User: The target is a secreted protein from Dickeya: MQRISNGISSIIMLFCLLPWQVTLANTVHFPDDVKLPDDVQRFLNNAEECQYLSGEWDSSLPKSRQREIEREVNKYCKPAKKQQNELRHKYKGNRQIEDKLSEFDF
The starting nanobody, with each chain numbered sequentially, is: EVQLVESGGGLVQPGRSLTLSCAASGFTPSTSVMGWYRQAPGKQRELVAAIRGGSTAYADSVKGRFTISRDNAKNSIYLQMNSLRPEDTALYYCARLGRYNLENVRVWGQGTQVTVSS

Backbone model:
Amino acid sequence: MQRISNGISSIIMLFCLLPWQVTLANTVHFPDDVKLPDDVQRFLNNAEECQYLSGEWDSSLPKSRQREIEREVNKYCKPAKKQQNELRHKYKGNRQIEDKLSEFDF
Amino acid sequence: EVQLVESGGGLVQPGRSLTLSCAASGFTPSTSVMGWYRQAPGKQRELVAAIRGGSTAYADSVKGRFTISRDNAKNSIYLQMNSLRPEDTALYYCARLGRYNLENVRVWGQGTQVTVSS
């Protein structure tokens, strides 16, 4: 019975069978952030892109660039508006989430 | 034109301090989420510090040693780096970040090199 060698190998193999051997990533989190549901986070990402791209539009840009930015704005703003309405119903009474949804006006 | 210009990098001995500066133009950094990324040789860029209004955030590897700050009158952000270690050796980038996803970088600076070596 090869108790000693096989026992050690089995322990090592167990560690090797953990496919999520996470390289310790440095993550940056603001200490006053609250974890939000995934659907709210997806809304915030779309709404932020909508707002950012709307702010990049400028009448001095070439006309083709202006139209390109307008198309990109619609790509993010349409889903964000729909999501905002849906999430207001889903999270009615949750003041934290309602405040986040109200940061944007479409 | 939106620009970020870093300065203050250099060669320093372990345990010493450096202050990085980043001058912003073409936007108002006080209403933006701003941060410092770094890229060590052979590694991916990583966010090390961010500032949002009066709130600051740090990667665990630099917490307690690095301080991000903002001077609204100068449209500038700073990174005070204390107790420097050889593993802090990297190209440091000032960045304008997304408000809700810090991995969304809107503007990159060109970078300033920090080398910590005996």

Model: Every structure and outcome here is a computed prediction, not a measurement.

User: Is the nanobody a worse binder after V33Y, A59F and N101L?

Model: Yes, it is predicted to bind worse. Originally, binder V33 rests against target F30, while A59 only grazes target N26 to V28, and N101 target N45 and E48. The variant has no reliable modelled placement, and no single mutation can be blamed.

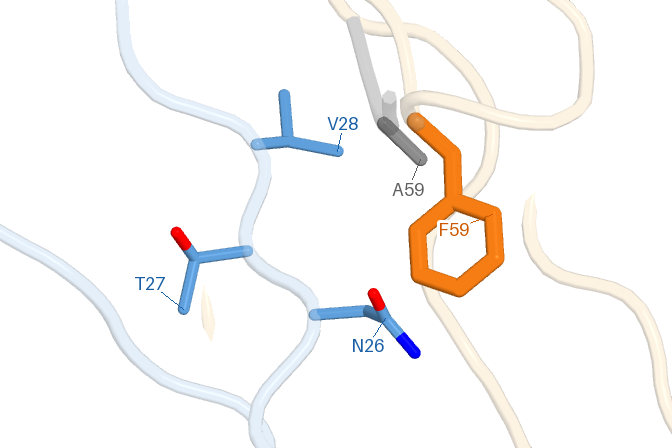
Binder A59F is shown near target N26, T27 and V28, with the old side chain gray, the new one orange and target residues blue. Throughout, dashed lines are the polar contacts of just the one model drawn; the text goes by what most predictions agree on, which may be fewer bonds.

User: Would R52K disrupt binding?

Model: No, predicted binding looks undisturbed, and the starting design stays. In CDR2, the arginine lies against target F30 and forms salt bridges with target D32 and D33. Lysine keeps F30 and D33, but both it and binder S55 lose D32, which suggests that those bonds are dispensable here.

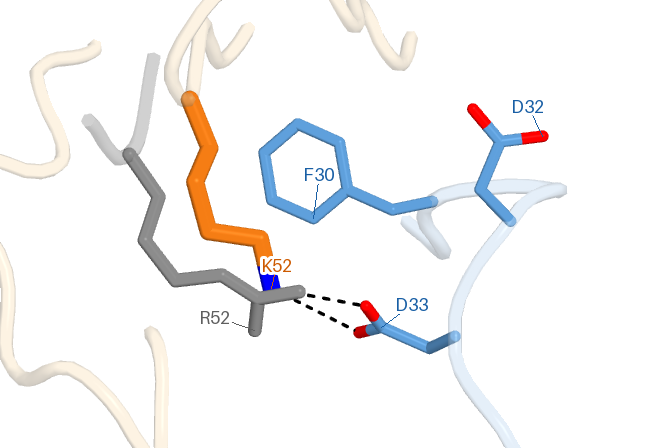
Binder R52K is shown with target F30, D32 and D33.

User: Tell me whether A50E, Y58W and R106S together affect binding.

Model: They seem to: predicted binding weakens. Binder A50 sits against target F30, Y58 skims target T27 and V28, and R106 pairs with target E48 and E49. Placing a charge beside a phenyl ring or removing salt bridges could each hurt, but the variant's geometry is too uncertain to tell.

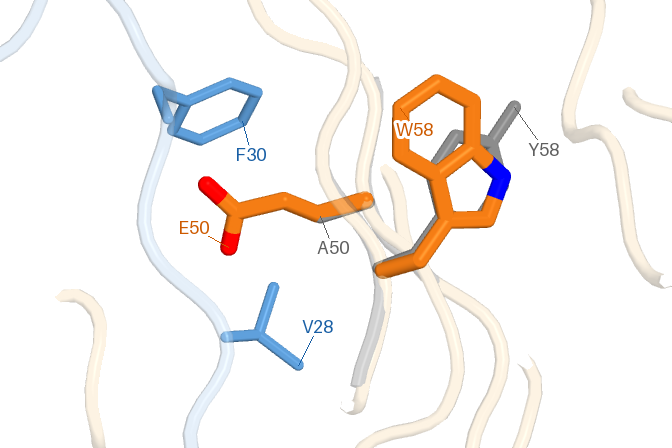
Binder Y58W and A50E are overlaid on the earlier pose, near target V28 and F30.

User: Where does R99Y stand relative to the starting design?

Model: Ahead in the predictions, so it becomes the best design so far. This CDR3 position keeps its backbone hydrogen bond to target E48 and gives up a salt bridge with target E103. No new contact explains the gain.

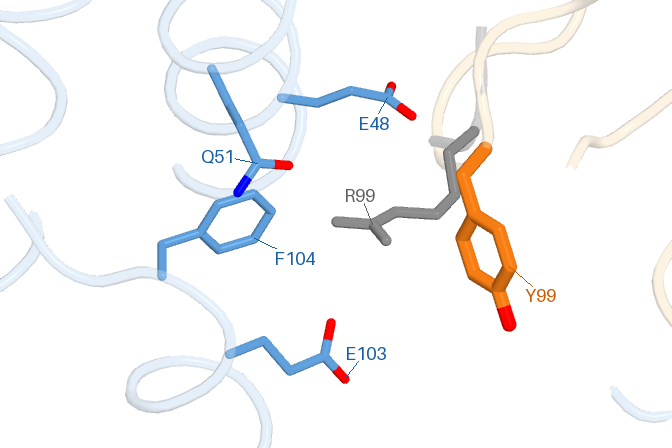
Binder R99Y is shown with target E48, Q51, E103 and F104.

User: Would adding R106Y make it bind less well?

Model: Yes, less well, as modelled. Binder R106 forms salt bridges with target E48 and E49 and leans on target Y52. Tyrosine lies against E49 and Y52 but carries no charge, which probably accounts for the loss in this background.

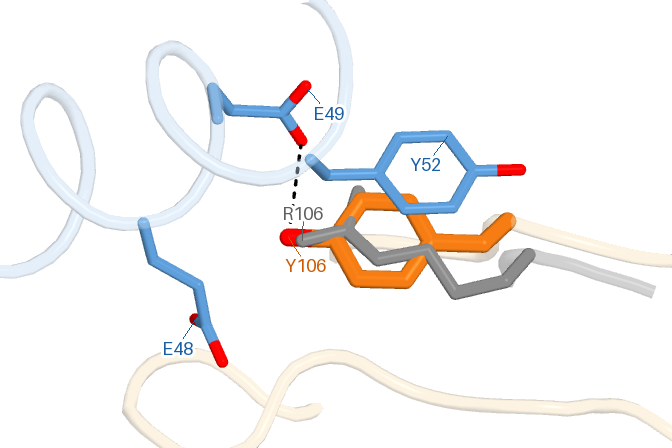
Binder R106Y is shown with target E48, E49 and Y52.

User: Is it correct that Y100I outperforms the best design so far?

Model: No, it is predicted to underperform. Binder Y100 nestles against target L44, E48 and F104 and hydrogen-bonds to target E103. Isoleucine touches target N45 instead, and the nanobody shifts: its Y99 moves onto L44 and E48, while its R52 nears the like-charged target K100. A short, branched side chain apparently cannot replace the ring and hydroxyl.

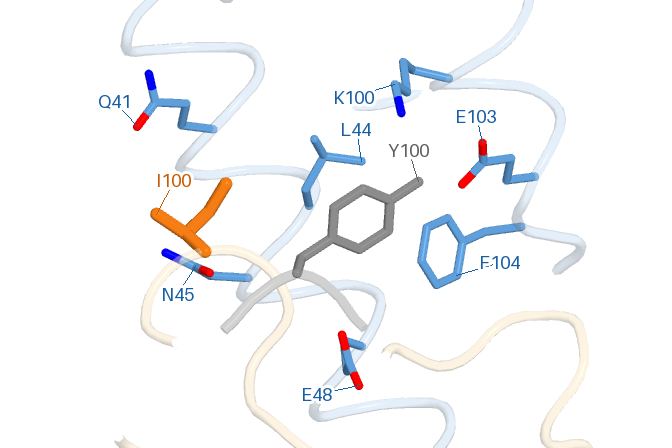
Binder Y100I is shown with target L44, N45, E48, E103 and F104.

User: Is binding worse after A50I, Y100N and R106Y?

Model: Yes, it is computed to be far worse, with no dependable pose. The mutations alter the binder's contacts with target F30, the L44 and F104 patch, and E48 and E49, respectively. Losing the Y100 ring plausibly contributes, though its share is not isolated.

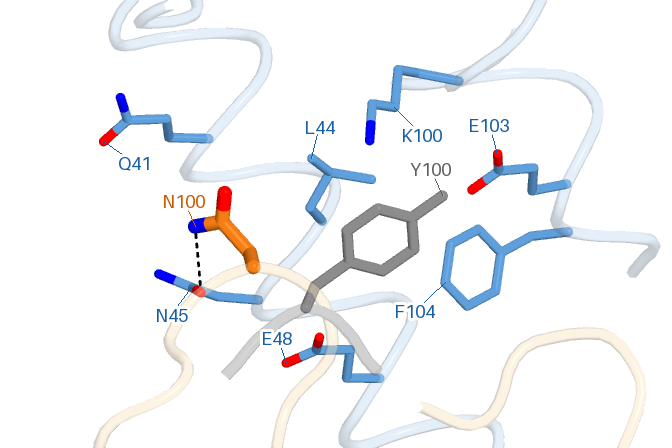
Binder Y100N is shown with target L44, E48, E103 and F104.

User: Would A57I disrupt binding?

Model: No, it enhances predicted binding and is carried forward with R99Y. In CDR2, alanine touches target H29 and F30, whereas isoleucine reaches target V28 and F30. The pose adjusts, and binder N101 gains hydrogen bonds to target E48 and the backbone of target N45. The larger hydrophobic side chain may both fill this patch and seat CDR3 better.

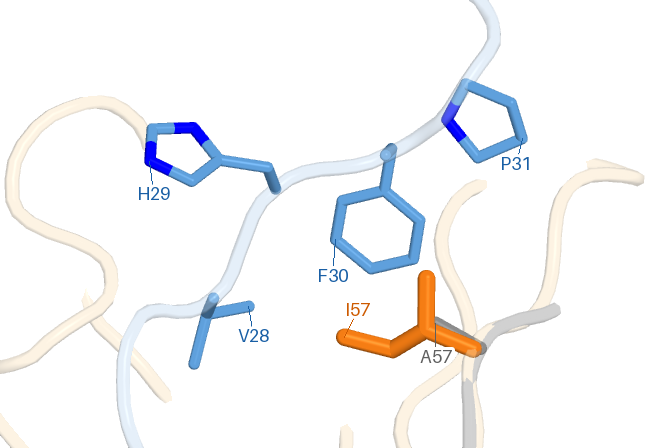
Binder A57I is shown near target V28 to P31, with the old binder overlaid on the new pose.

User: Tell me whether Y99D, N101I and E103Y affect binding.

Model: They seem to: predicted binding weakens greatly, and no clear pose emerges. Isoleucine cannot make the side-chain hydrogen bonds of binder N101, and D99 brings negative charge near target E48, so either could hurt. The binder's own E103 previously only brushes target T27 and V28.

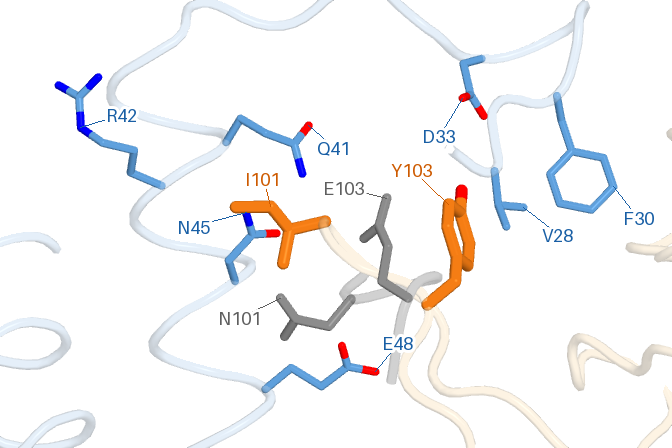
Binder N101I and E103Y are overlaid on the earlier pose, near target V28, F30, N45 and E48.

User: Where does G98R stand against the best design so far?

Model: Far behind, as predicted. Binder G98 hardly meets target E48, while arginine gains a salt bridge with target E49 and a hydrogen bond to the backbone of target N45. However, the nanobody shifts, and its N101 loses its hold on N45 and its backbone bond to E48. The new contacts seem to displace more valuable ones.

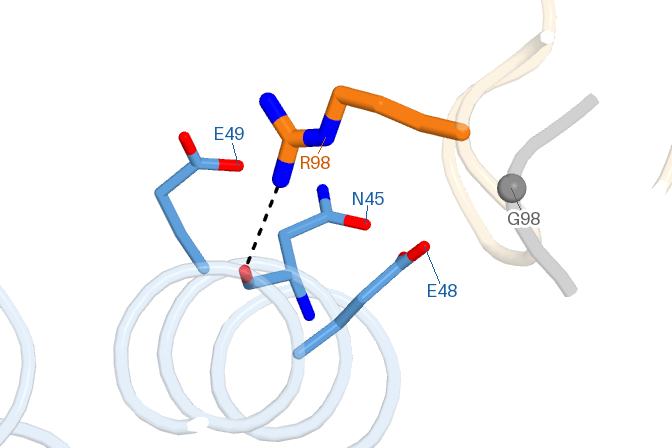
Binder G98R is shown with target N45, E48 and E49.

User: Would a variant with S55G, N101D and R106K bind less well?

Model: Yes, it is expected to bind far less well. Glycine removes the hydroxyl that bonds to target D32, aspartate puts an acid beside target E48 and E49, and lysine alters the group pairing with those glutamates. Repulsion is plausible, but there is no trustworthy pose to confirm it.

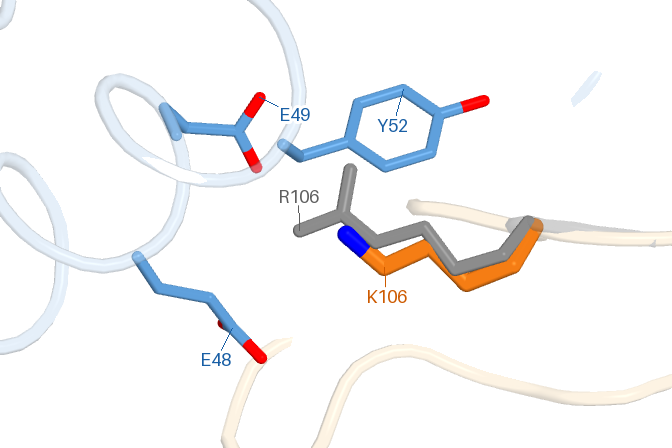
Binder R106K is overlaid on the earlier pose, near target E48, E49 and Y52.

User: Is it correct that Y100H, N101R and L102I together outperform the best design so far?

Model: No, the variant falls far short in the predictions. This CDR3 stretch links both target patches: binder Y100 and N101 engage the helix around target E48, and L102 covers target V28 and F30. The variant cannot be placed reliably, so the individual effects remain unknown.

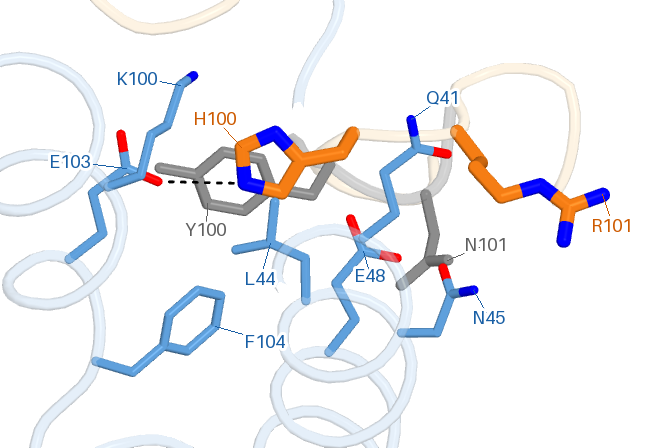
Binder Y100H and N101R are shown with target L44, N45, E48 and F104.

User: Is it a worse binder after R52Y, N101W and N104E?

Model: Yes, far worse as modelled, with no settled pose. The binder loses the charge that pairs with target D32 and D33, and bulky tryptophan replaces the hydrogen-bonding N101. Binder N104, which bonds to target E49, becomes an acid that may repel it. Any of these could contribute.

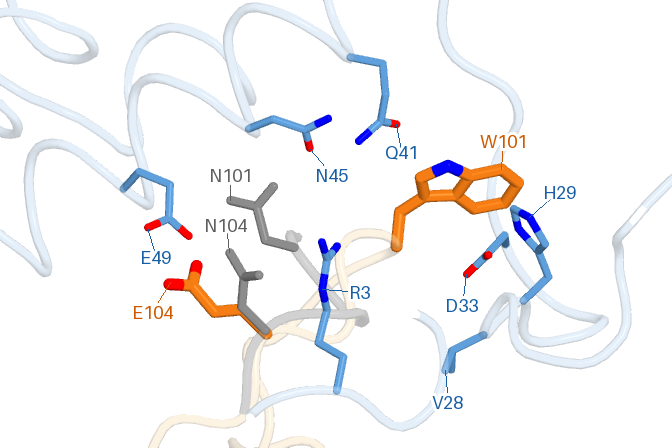
Binder N101W and N104E are overlaid on the earlier pose, near target V28, Q41, N45 and E49.

User: Would R106K alone disrupt binding?

Model: Yes, predicted binding is severely disrupted. Lysine keeps the salt bridge with target E49 but loses target E48 and Y52. Hydrogen bonds from binder Y100 to target K100 and from binder N101's side chain to E48 also go. Positive charge alone seems insufficient; arginine's broad, flat tip may matter.

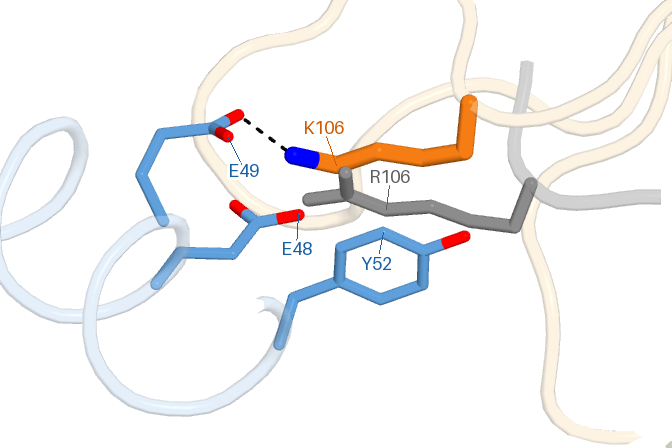
Binder R106K is shown with target E48, E49 and Y52.

User: Tell me whether R52K, E103D and R106Y together affect binding.

Model: They seem to: predicted binding improves, and all are kept. Binder K52 retains target F30 and D33, D103 gains a hydrogen bond to the backbone of target V28, and Y106 lies against target E49 and Y52, hydrogen-bonding to E49. Binder I57 and L97 gain contact with target H29 and V28, respectively, while N101 lets go of E49.

In earlier backgrounds, R52K alone is neutral and R106Y alone is unfavorable. E103D is never isolated, so the gain could come from it, from the combination, or from the presence of I57.

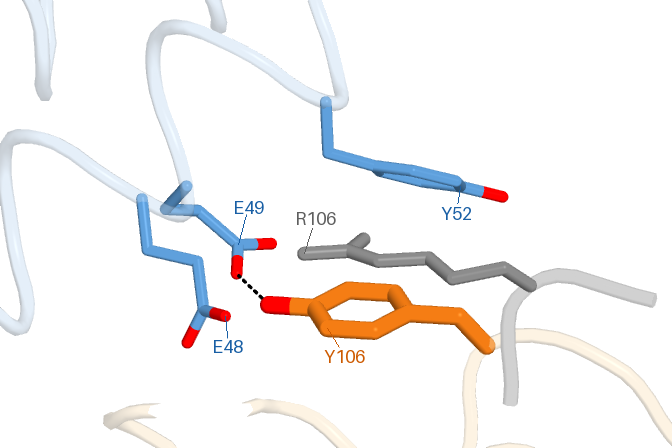
Binder R106Y is shown with target E48, E49 and Y52.

User: Where does a variant with K52Q, S55W and N101S stand against that design?

Model: Far behind in the predictions, without a credible pose. Glutamine cannot form the salt bridge with target D33, tryptophan may crowd target F30, and serine may be too short to span target N45 and E48. These possibilities cannot be separated.

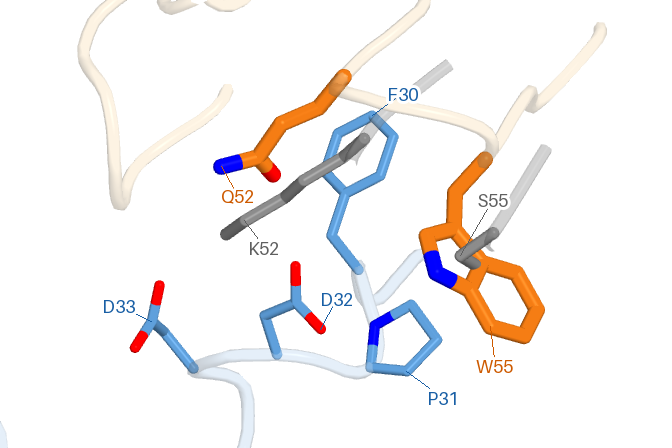
Binder S55W and K52Q are shown with target F30 to D33.

User: Which design is best overall, and what does this target want?

Model: The best carries R52K, A57I, R99Y, E103D and R106Y: EVQLVESGGGLVQPGRSLTLSCAASGFTPSTSVMGWYRQAPGKQRELVAAIKGGSTIYADSVKGRFTISRDNAKNSIYLQMNSLRPEDTALYYCARLGYYNLDNVYVWGQGTQVTVSS

It is predicted to bind far better than the start, with moderate confidence in its interface.

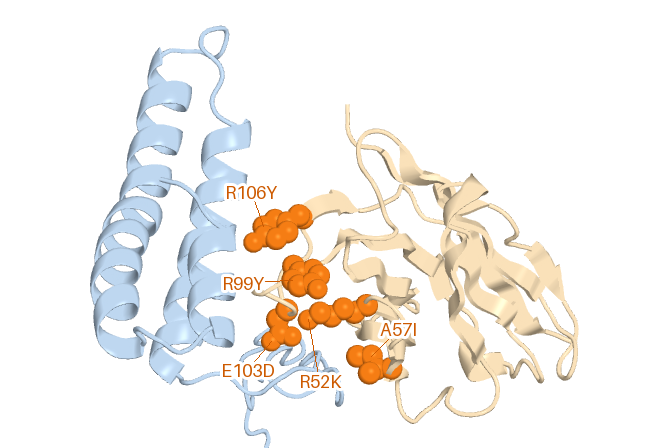
The final complex is shown with the target pale blue, the binder pale orange and the mutated side chains as orange spheres.

The predictions favor a binder that grips two regions. On the target's V28 to D33 loop, they favor hydrophobic cover around F30 from binder V33, A50, L102 and isoleucine at 57. Arginine or lysine serves at binder 52 opposite target D33, and the best design bonds binder D103 to the loop's backbone.

On the target's helices, they favor binder Y100 against target L44 and F104, and neutral hydrogen-bonding N101 and N104 facing target N45, E48 and E49. Tyrosine is preferred to arginine at binder 99. Binder 106 appears to need a flat side chain reaching target Y52: arginine, or tyrosine in the final combination.

They disfavor arginine at binder 98, isoleucine at 100 and lysine at 106. Replacing binder N101 or adding acids opposite the target's glutamates also looks unfavorable, though that evidence comes only from combined mutations.